Antibody substitutions against an HhH-GPD domain-containing protein

The surface covered by this antibody Fv combined helices bearing aromatic and aliphatic side chains with neighbouring loops, and charged residues were scattered across both. It belonged to an HhH-GPD domain-containing protein from Candidatus Marsarchaeota group 2. All structures and binding effects described here were predicted by a model, and none is an experimental finding.

The target sequence was: MGIGQKNASMAVRLLVEWFNVEVSGDRSGIDVSGDRNVLRVFKRLGLIDKEEVGKAIQIARGLNPSYPGALDFPAWAIGIKWCKSKNPECPSCPLGDICPKLL

The starting antibody was: VH: EVQLVESGGGVVQPGRSLRLSCAASGFTFDLSIMHWVRQAPGKGLEWVAVIGALGKIIYYADSVKGRFTISRDNSKSTLYLQMNNLRAEDTAVYYCARLVPLLSLIPGYRYKNSHYWGQGTLVTVSS VL: QSVLTQPPSVSAAPGQKVTISCSGSSSIIGRNDISWYQQLPGTAPKLLIYDNSNRPSGIPDRFSGSKSGTSATLGITGLQTGDEADYYCGTWDNSLPRMVFGGGTKLTVL

Folding the sequences together gives this model.
Amino acid sequence: MGIGQKNASMAVRLLVEWFNVEVSGDRSGIDVSGDRNVLRVFKRLGLIDKEEVGKAIQIARGLNPSYPGALDFPAWAIGIKWCKSKNPECPSCPLGDICPKLL
Amino acid sequence: EVQLVESGGGVVQPGRSLRLSCAASGFTFDLSIMHWVRQAPGKGLEWVAVIGALGKIIYYADSVKGRFTISRDNSKSTLYLQMNNLRAEDTAVYYCARLVPLLSLIPGYRYKNSHYWGQGTLVTVSS
Amino acid sequence: QSVLTQPPSVSAAPGQKVTISCSGSSSIIGRNDISWYQQLPGTAPKLLIYDNSNRPSGIPDRFSGSKSGTSATLGITGLQTGDEADYYCGTWDNSLPRMVFGGGTKLTVL
């Protein structure tokens, strides 16, 4: 259960590239939030095994250490638009090919 | 700068095959969902197919299903369309396109990327 | 026949305004975000409006979009001769699943 290392890397690249503005400065101390959309997306993507903010923070720091919080808004947007609690819209999801869909 | 350059179009007889290519540069092709869209002369846009970043998720328009195959080679940043059993109604300019989902959830937020379209390549199917 | 219906043509004088409609079912229009594309003569389409009402960078604010129940609308004010083009609405629908374009509207500026 979970996402492979290569696909986890591609998911991070996609989230960062798709939604983020390049910013300068040290952002290594900025973490993801505990927003339920962020946690649901992380869980269904296989980055965490339970929807717990501490786990999301830990994995984001490992995957994107220069700016762990950069994953926050993209994951939230995915959860709002595609990876909904009920009836997720996986066919059109930007993560569709990469995601193991652990619904 | 972003470029999508289609090639492989030409004049062919009905029943024959053609393979279109689309060379991509200036963006992260291996992360992009890619589309083919066609436009018959004097007509509107018609979606043809979509392929996900890893080539796993693929959908076709009903008019081409079973005859056309979309594929990609991420190591060459190239999108393909294999068109078999061509018919007169397949005559069109074929566009390679990156039609990404864009969201405006926060006022003033600007995406680094946009929709990109190639210049198109003409396929003419006639006897 | 297109799932999204647009008038085949509209026209207005320079400086005036025009609207272009994109009609469909509430299951297509109501569920999905609508994009608008401009296709100048002899060129590829270009994105004008995404997510129903938003402009990408570089699109002037005289282009606007809105959506209600069964239709979406592109508005263009301060018409210029360079706006003469074909305009398409489009959306991706997961239930079909496919990308759907309207039939297109030719704008003439006279």
């Amino acid at each position: 259960m979970g996402i492979g290392q290569k696909n986890a890397s591609m998911a991070v690249r996609l989230l960062v590239e798709w939604f983020n503005v390049e910013v300068s400065g040290d952002r290594s101390g900025i973490d993801v939030s505990g927003d339920r959309n962020v946690l649901r997306v992380f869980k269904r993507l296989g980055l965490i095994d339970k929807e717990e903010v501490g786990k999301a923070i830990q994995i984001a720091r490992g995957l994107n250490p220069s700016y762990p919080g950069a994953l926050d808004f993209p994951a939230w947007a995915i959860g709002i638009k595609w990876c909904k609690s009920k009836n997720p819209e996986c066919p059109s999801c930007p993560l569709g090919d990469i995601c193991p869909k652990l619904l | 700068e972003v470029q999508l350059v289609e090639s492989g179009g030409g004049v062919v007889q009905p029943g024959r095959s053609l393979r279109l290519s689309c060379a991509a540069s200036g963006f992260t092709f291996d992360l992009s969902i890619m589309h083919w869209v066609r436009q018959a002369p004097g007509k509107g846009l018609e979606w043809v197919a979509v392929i996900g970043a890893l080539g796993k998720i693929i959908y076709y328009a009903d008019s081409v299903k079973g005859r056309f195959t979309i594929s990609r080679d991420n190591s060459k940043s190239t999108l393909y369309l294999q068109m078999n059993n061509l018919r007169a109604e397949d005559t069109a300019v074929y566009y390679c396109a990156r039609l990404v989902p864009l969201l405006s959830l926060i006022p003033g937020y600007r995406y680094k990327n946009s929709h990109y379209w190639g210049q198109g390549t003409l396929v003419t199917v006639s006897s | 026949q297109s799932v999204l219906t647009q008038p085949p043509s509209v026209s207005a004088a320079p400086g005036q305004k025009v609207t272009i409609s994109c009609s469909g079912s509430s299951s297509i229009i109501g569920r999905n975000d609508i994009s608008w594309y401009q296709q100048l003569p002899g060129t590829a389409p270009k994105l004008l409006i995404y997510d129903n009402s938003n402009r990408p960078s570089g699109i002037p604010d005289r282009f606007s979009g809105s959506k209600s129940g069964t239709s979406a609308t592109l508005g263009i004010t301060g018409l210029q001769t360079g706006d003469e083009a074909d305009y398409y609405c489009g959306t991706w629908d997961n239930s079909l699943p496919r990308m759907v374009f309207g039939g297109g509207t030719k704008l003439t500026v006279l």

Antibody residues are marked HC for the heavy chain and LC for the light chain, and are numbered sequentially along each. At the start, CDR-H1 lay against target Met10, Arg13 and Leu14, and CDR-H2 gathered around target Asp97. The long CDR-H3 spread over an aromatic patch that included target Trp18, Phe19, Phe73, Trp76 and Trp82, while the LC met target Lys81, Glu89 and Ser92.

The first candidate combined HC Leu31Ile, Ile33Thr, Leu105Val and Ser114Leu, and gave a large predicted gain over the start. HC Leu114 reached target Trp18, where serine had made no lasting contact. HC Ile31 kept the partners of the old leucine, HC Thr33 gave up a marginal touch on target Pro94, and HC Val105 stayed on target Phe73 and Trp76 but left Ala77. Elsewhere, HC Ala53 settled against target Ile98, while packing was lost between HC Pro101 and target Trp18 and between LC Asn94 and target Glu89. Covering a tryptophan with leucine plausibly helped, but no substitution was isolated. All four were carried forward as the current lead.

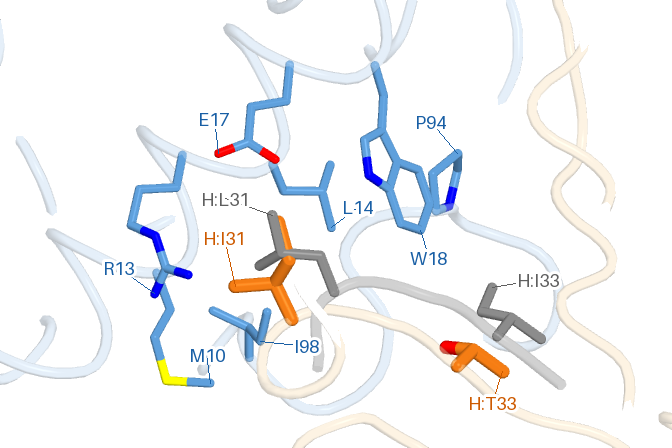
HC Leu31Ile and Ile33Thr are shown near target Met10, Arg13, Leu14 and Pro94, with old side chains gray, new ones orange and target residues blue. In every panel, a dashed line is a polar contact in that particular model; the text follows the consensus of the predictions, so the two can differ.

HC Val100Tyr came next, together with LC Arg31Lys, Asp33Trp and Trp92Lys, and the candidate came out far behind the current lead in the prediction. Previously, HC Val100 had rested on target Trp18, LC Asp33 had formed a salt bridge with target Lys81, and LC Trp92 had lain against target Ser92. LC Arg31 had only grazed target Glu89. The candidate could not be placed reliably, so its contacts were unknown. Removing the salt bridge or crowding the tryptophan could each have contributed.

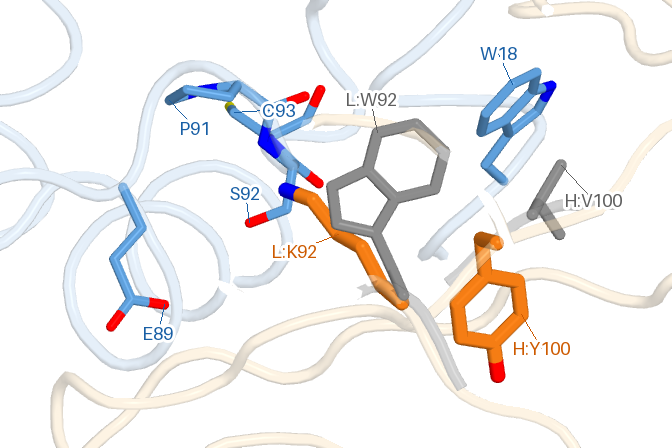
LC Trp92Lys and HC Val100Tyr are laid onto the earlier pose, near target Ser92, Glu89 and Trp18.

Pairing HC Thr28Glu with HC Pro101Ser was predicted to be strongly deleterious. The threonine had hydrogen-bonded to target Glu17, and the proline had sat against target Trp82 and Pro94. No dependable binding geometry emerged. A glutamate would probably have been repelled by target Glu17, and serine offered neither the nonpolar ring nor the rigidity of proline, so either could have been responsible.

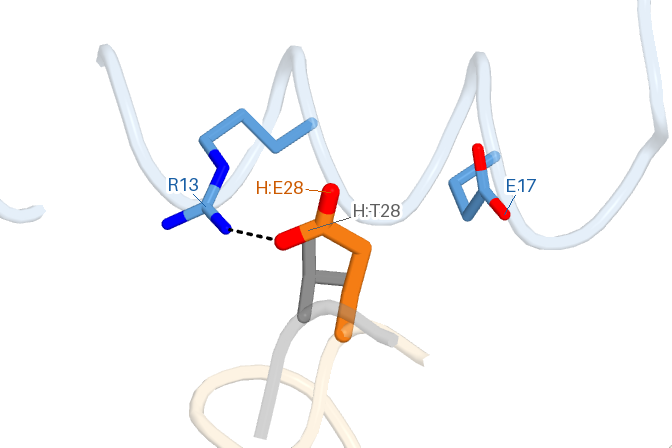
HC Thr28Glu appears beside target Arg13 and Glu17.

A candidate carrying HC Asp30Arg, Gly55Leu, Ile57Leu and Tyr111Phe produced a large predicted loss. In the current lead, HC Asp30 paired with target Arg13, HC Gly55 and Ile57 made backbone hydrogen bonds to target Asp97, and HC Tyr111 leaned on target Phe19. The new arrangement was uncertain. Setting one arginine opposite another was a likely cost, as was adding bulk at a glycine in the loop around target Asp97.

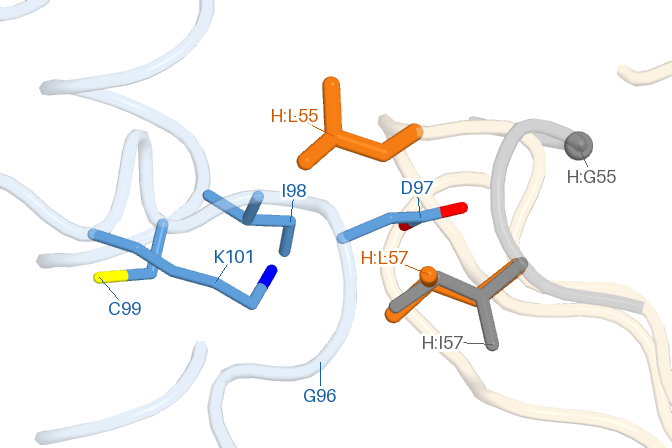
HC Ile57Leu and Gly55Leu are overlaid on the earlier pose beside target Gly96, Asp97 and Ile98.

The combination of HC Ile31Phe, Leu54Ile, Gly55Glu and Val105Leu was expected to hurt badly. HC Ile31 and Leu54 had shared target Met10, and the leucine had also touched target Asp97 and Ile98. HC position 105, on target Phe73 and Trp76, simply returned to its starting residue. Without a trustworthy model of the complex, the causes could only be inferred: altered shapes around the methionine, or a new negative charge beside target Asp97.

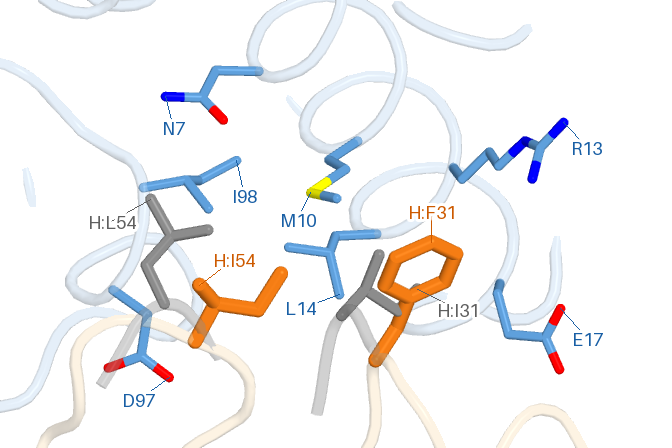
HC Ile31Phe and Leu54Ile are drawn with target Met10, Leu14, Asp97 and Ile98.

LC Pro56Leu, alone in CDR-L2, was predicted to be beneficial. Neither the proline nor the leucine made sustained contact with the target, so the contacts did not explain the gain. The substitution was kept, and this candidate became the current lead.

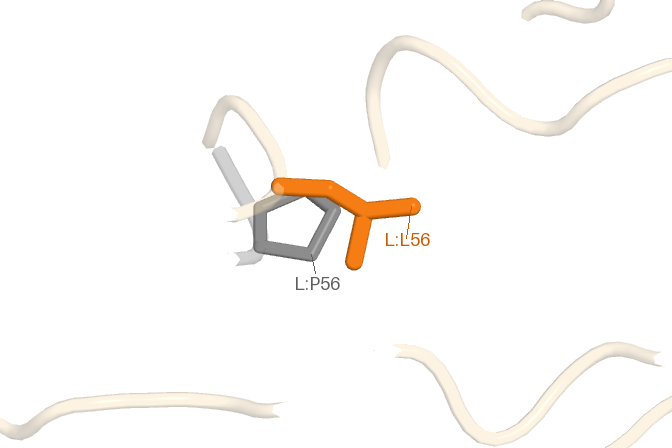
LC Pro56Leu is shown with no target residue close enough to be drawn.

With HC Lys56Phe, the prediction fell far below the current lead. This CDR-H2 lysine had lain against target Asp97 and hydrogen-bonded to it through the backbone. Phenylalanine could in principle have kept that bond, yet the candidate found no convincing position on the target. A flexible, positive side chain probably suited the acidic neighbour better than a bulky neutral ring did.

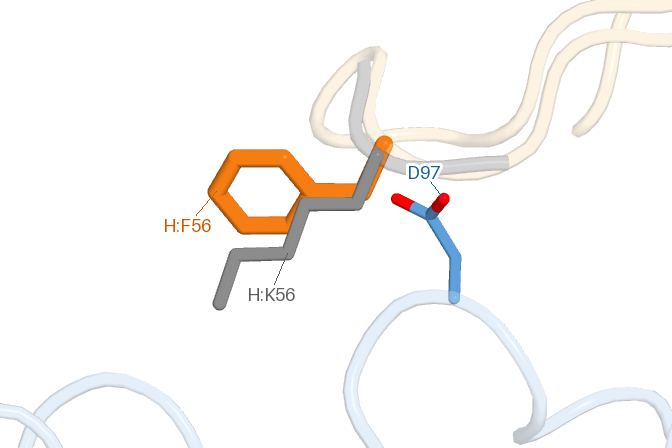
HC Lys56Phe sits next to target Asp97.

HC Gly52Ser, in the same loop, brought a large predicted loss. The glycine had only brushed target Asp97, and the serine's contacts could not be established. Glycine fits tight spaces and permits backbone angles that other residues resist, so even a small side chain may have disturbed the loop. A residue with little direct contact could still matter greatly.

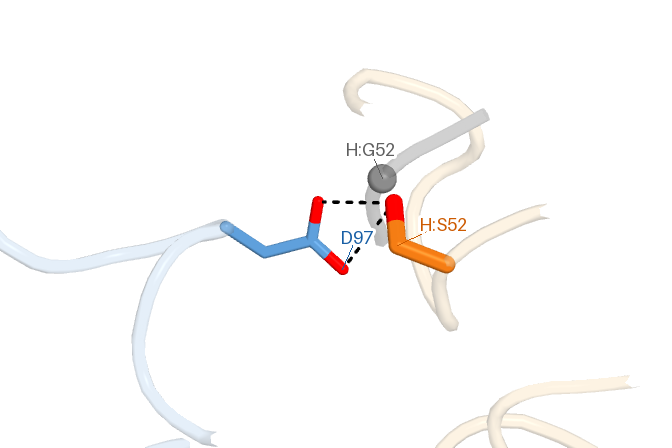
HC Gly52Ser is seen alongside target Asp97.

Together, HC Asp30Leu and Arg110Tyr came out far behind in the prediction. The aspartate had formed a salt bridge with target Arg13, whereas HC Arg110 had no regular partner on the target. The complex was too uncertain to inspect. Loss of the charge pair was the more direct explanation, although an effect of the tyrosine on the shape of CDR-H3 could not be excluded.

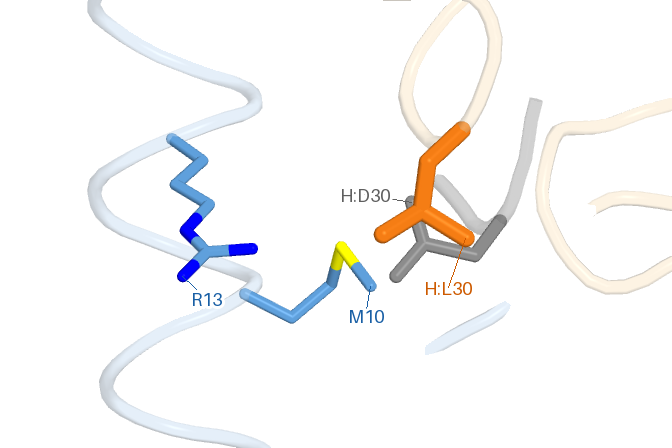
HC Asp30Leu is pictured with target Met10 and Arg13.

On its own, HC Leu54His was predicted to be highly deleterious. The leucine had spanned target Met10 on the helix and Asp97 and Ile98 in the loop, while its backbone bonded to that aspartate. Histidine yielded no reliable placement. Its flat, polar ring was presumably a poor match for the greasy space between methionine and isoleucine.

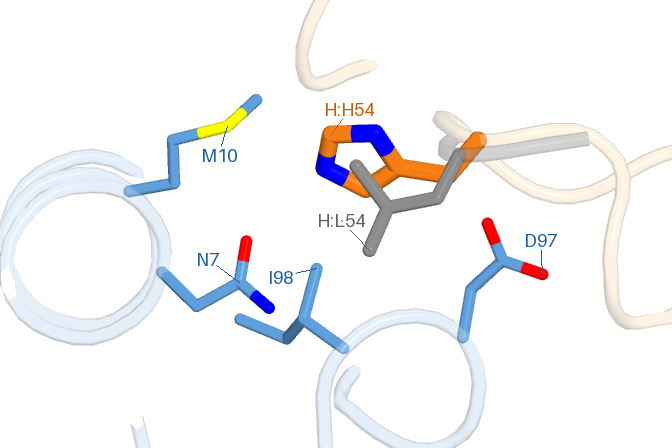
HC Leu54His is shown among target Asn7, Met10, Asp97 and Ile98.

HC Val100Ile added a single carbon in CDR-H3 and was expected to hurt considerably. Isoleucine still rested on target Trp18, as valine had, and HC Ile106 gained contact with target Phe19. However, HC Leu114 came away from target Trp18, and HC Leu54 from target Ile98. The extra bulk seemed to preserve the local contact at the expense of packing elsewhere.

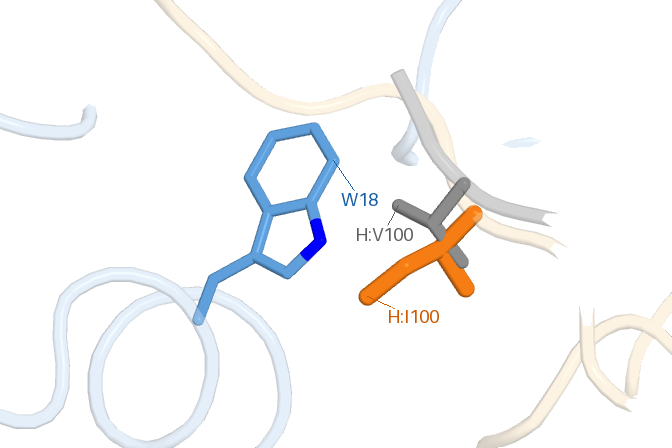
HC Val100Ile is drawn against target Trp18.

The candidate with LC Asn54Tyr and Asn94Arg came out ahead in the prediction. LC position 54 had no persistent target contact before or after. LC Asn94 had hydrogen-bonded to target Glu89 and Ser92. The arginine lay along that glutamate and formed a salt bridge with it, made a backbone hydrogen bond to the serine, and reached the backbone of target Lys81. It also approached the positive charges of target Lys81 and Lys84, while HC Leu103 lost contact with target Ala77 and LC Trp92 with target Ser92. The new charge pair may have outweighed these costs, though the two substitutions were never separated. Both passed into the current lead.

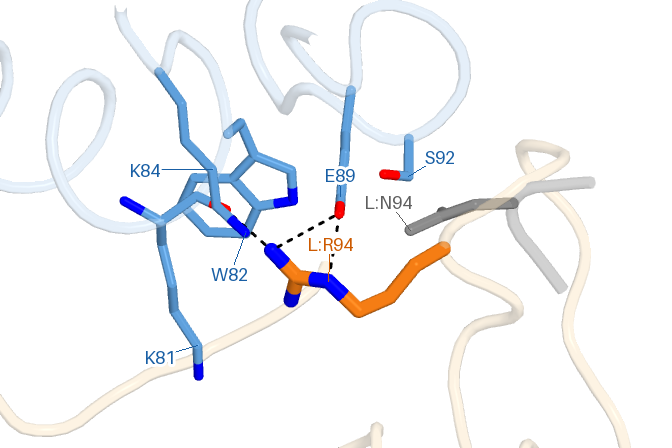
LC Asn94Arg appears with target Lys81, Lys84, Glu89 and Ser92.

A large predicted loss followed HC Arg98Tyr, at the base of CDR-H3. The arginine had made a salt bridge with target Glu17. The tyrosine candidate had no well-defined binding mode, but a neutral ring could not have replaced that charge, which was the probable reason.

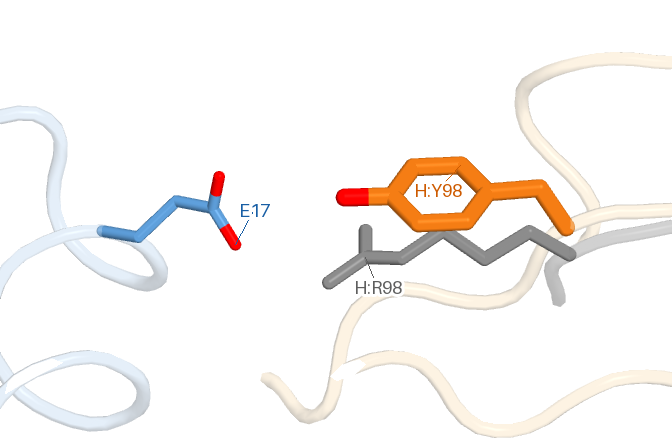
HC Arg98Tyr is superimposed on the earlier pose beside target Glu17.

HC Leu54Glu with LC Ser95Pro was predicted to be severely deleterious. The leucine had nestled against target Met10, Asp97 and Ile98, while the serine had scarcely reached target Pro91. New contacts could not be assigned. Glutamate would have brought a negative charge into a partly nonpolar site beside an aspartate, and proline may also have constrained CDR-L3.

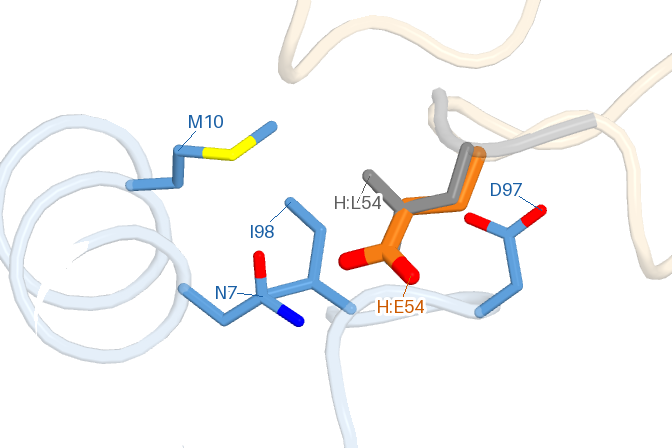
HC Leu54Glu is laid onto the earlier pose near target Met10, Asp97 and Ile98.

The single substitution HC Ile31Asp left its candidate far behind in the prediction. Isoleucine had covered target Met10, Arg13 and Leu14. Although aspartate might have paired with the arginine, no credible complex resulted. This suggested that the position needed nonpolar surface against the helix more than it needed another acid beside HC Asp30.

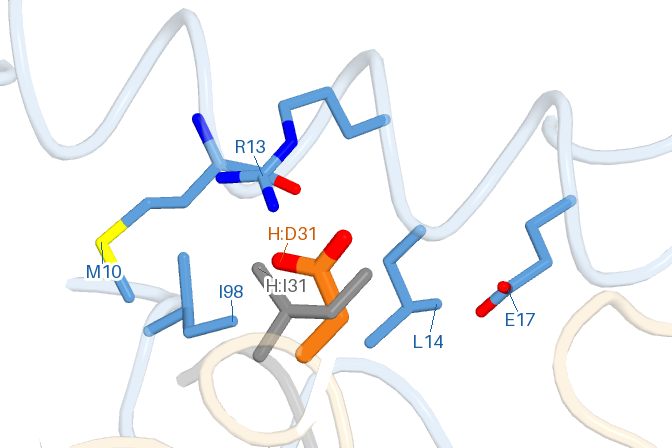
HC Ile31Asp is overlaid on the earlier pose with target Met10, Arg13 and Leu14.

Another candidate joined HC Leu54Asn, Ile57Asn and Ile106Phe to LC Asp33Tyr, for a steep predicted loss. The asparagines replaced aliphatic side chains that had together covered target Met10 and the stretch from Gly96 to Ile98. HC Ile106 had touched target Phe73, and LC Asp33 had paired with target Lys81. The geometry was unresolved, and the result could have reflected lost nonpolar packing, the missing salt bridge, the larger rings, or a mixture of these.

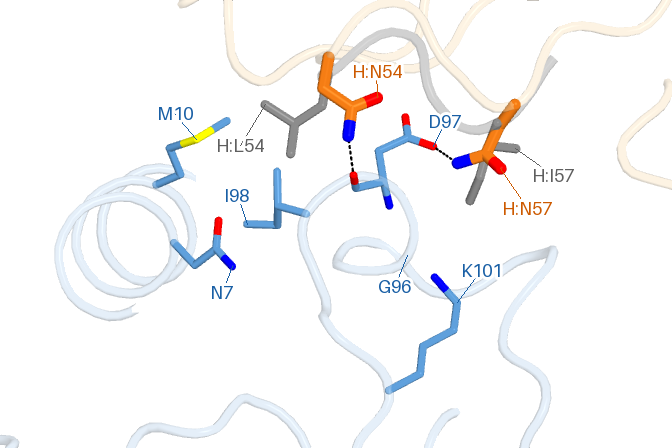
HC Leu54Asn and Ile57Asn are shown by target Met10, Gly96, Asp97 and Ile98.

HC Leu54Arg and LC Arg94Leu were together expected to hurt greatly. The first put a long, charged side chain where leucine had met target Met10 and Ile98, and the second removed the salt bridge to target Glu89. The model could not settle on a placement. Any attraction between the new arginine and target Asp97 was apparently too little to compensate.

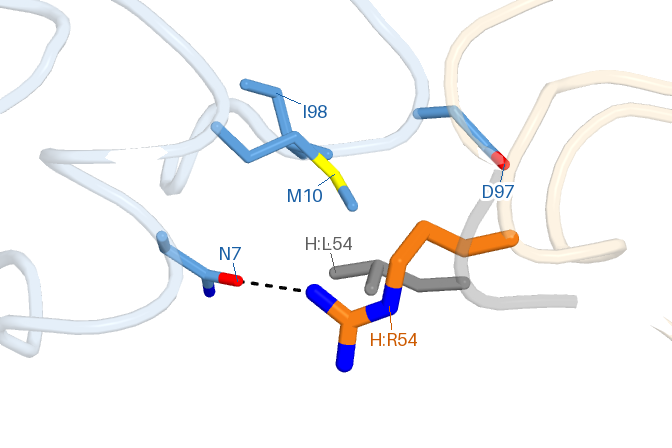
HC Leu54Arg is pictured near target Met10, Asp97 and Ile98.

For HC Ile31Met combined with LC Pro97Phe, the prediction was a large loss. The isoleucine had lain on target Met10, Arg13 and Leu14, and the proline against target Pro91. Where the replacements sat remained unclear. Methionine kept the nonpolar character but was longer and more flexible, while phenylalanine may have crowded the target proline or reshaped CDR-L3. Neither could be blamed alone.

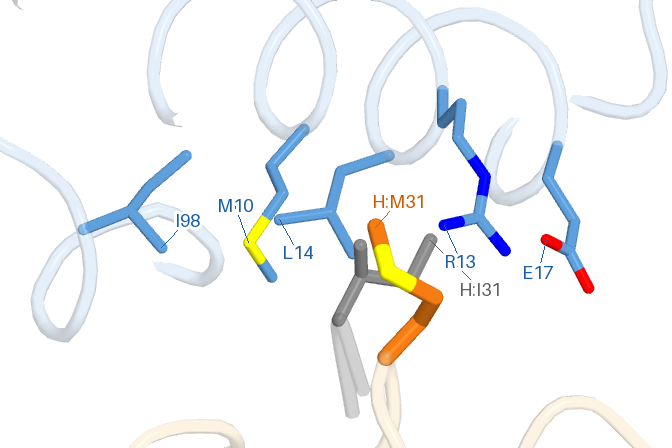
HC Ile31Met is drawn with target Met10, Arg13 and Leu14.

The best design overall therefore carried HC Leu31Ile, Ile33Thr, Leu105Val and Ser114Leu with LC Asn54Tyr, Pro56Leu and Asn94Arg. It came out far ahead of the start in the prediction, and its interface was modelled with confidence.

Its sequence was: VH: EVQLVESGGGVVQPGRSLRLSCAASGFTFDISTMHWVRQAPGKGLEWVAVIGALGKIIYYADSVKGRFTISRDNSKSTLYLQMNNLRAEDTAVYYCARLVPLLSVIPGYRYKNLHYWGQGTLVTVSS VL: QSVLTQPPSVSAAPGQKVTISCSGSSSIIGRNDISWYQQLPGTAPKLLIYDNSYRLSGIPDRFSGSKSGTSATLGITGLQTGDEADYYCGTWDRSLPRMVFGGGTKLTVL

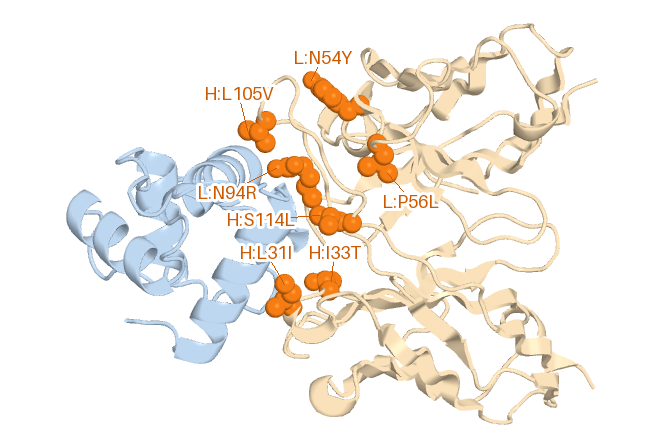
The whole final complex is shown with the target pale blue, the antibody pale orange, and side chains that differ from the start as orange spheres.

Against this target, the predictions favored closely fitted nonpolar side chains in two regions. Around target Met10, they favored isoleucine at HC 31 and leucine at HC 54, where aspartate and histidine, respectively, were each enough for a large loss. On the aromatic patch, the best design placed HC Pro101, Leu103, Tyr111 and Leu114 around target Trp18 and Trp82, with HC Val105 and Ile106 covering target Phe19, Trp76 and Phe73. More bulk was no guarantee of a gain, since valine was much preferred to isoleucine at HC 100.

They also favored an undisturbed CDR-H2, with the backbone from HC Ala53 to Ile57 hydrogen-bonded to target Asp97, glycine at HC 52 and lysine at HC 56. Complementary charges completed the interface: HC Asp30 with target Arg13, HC Arg98 with target Glu17, LC Asp33 with target Lys81, and LC Arg94 with target Glu89, although only HC Arg98 was tested alone. What the predictions argued against was removing those charges, putting polar groups into the nonpolar sites, and enlarging residues in the loop around target Asp97.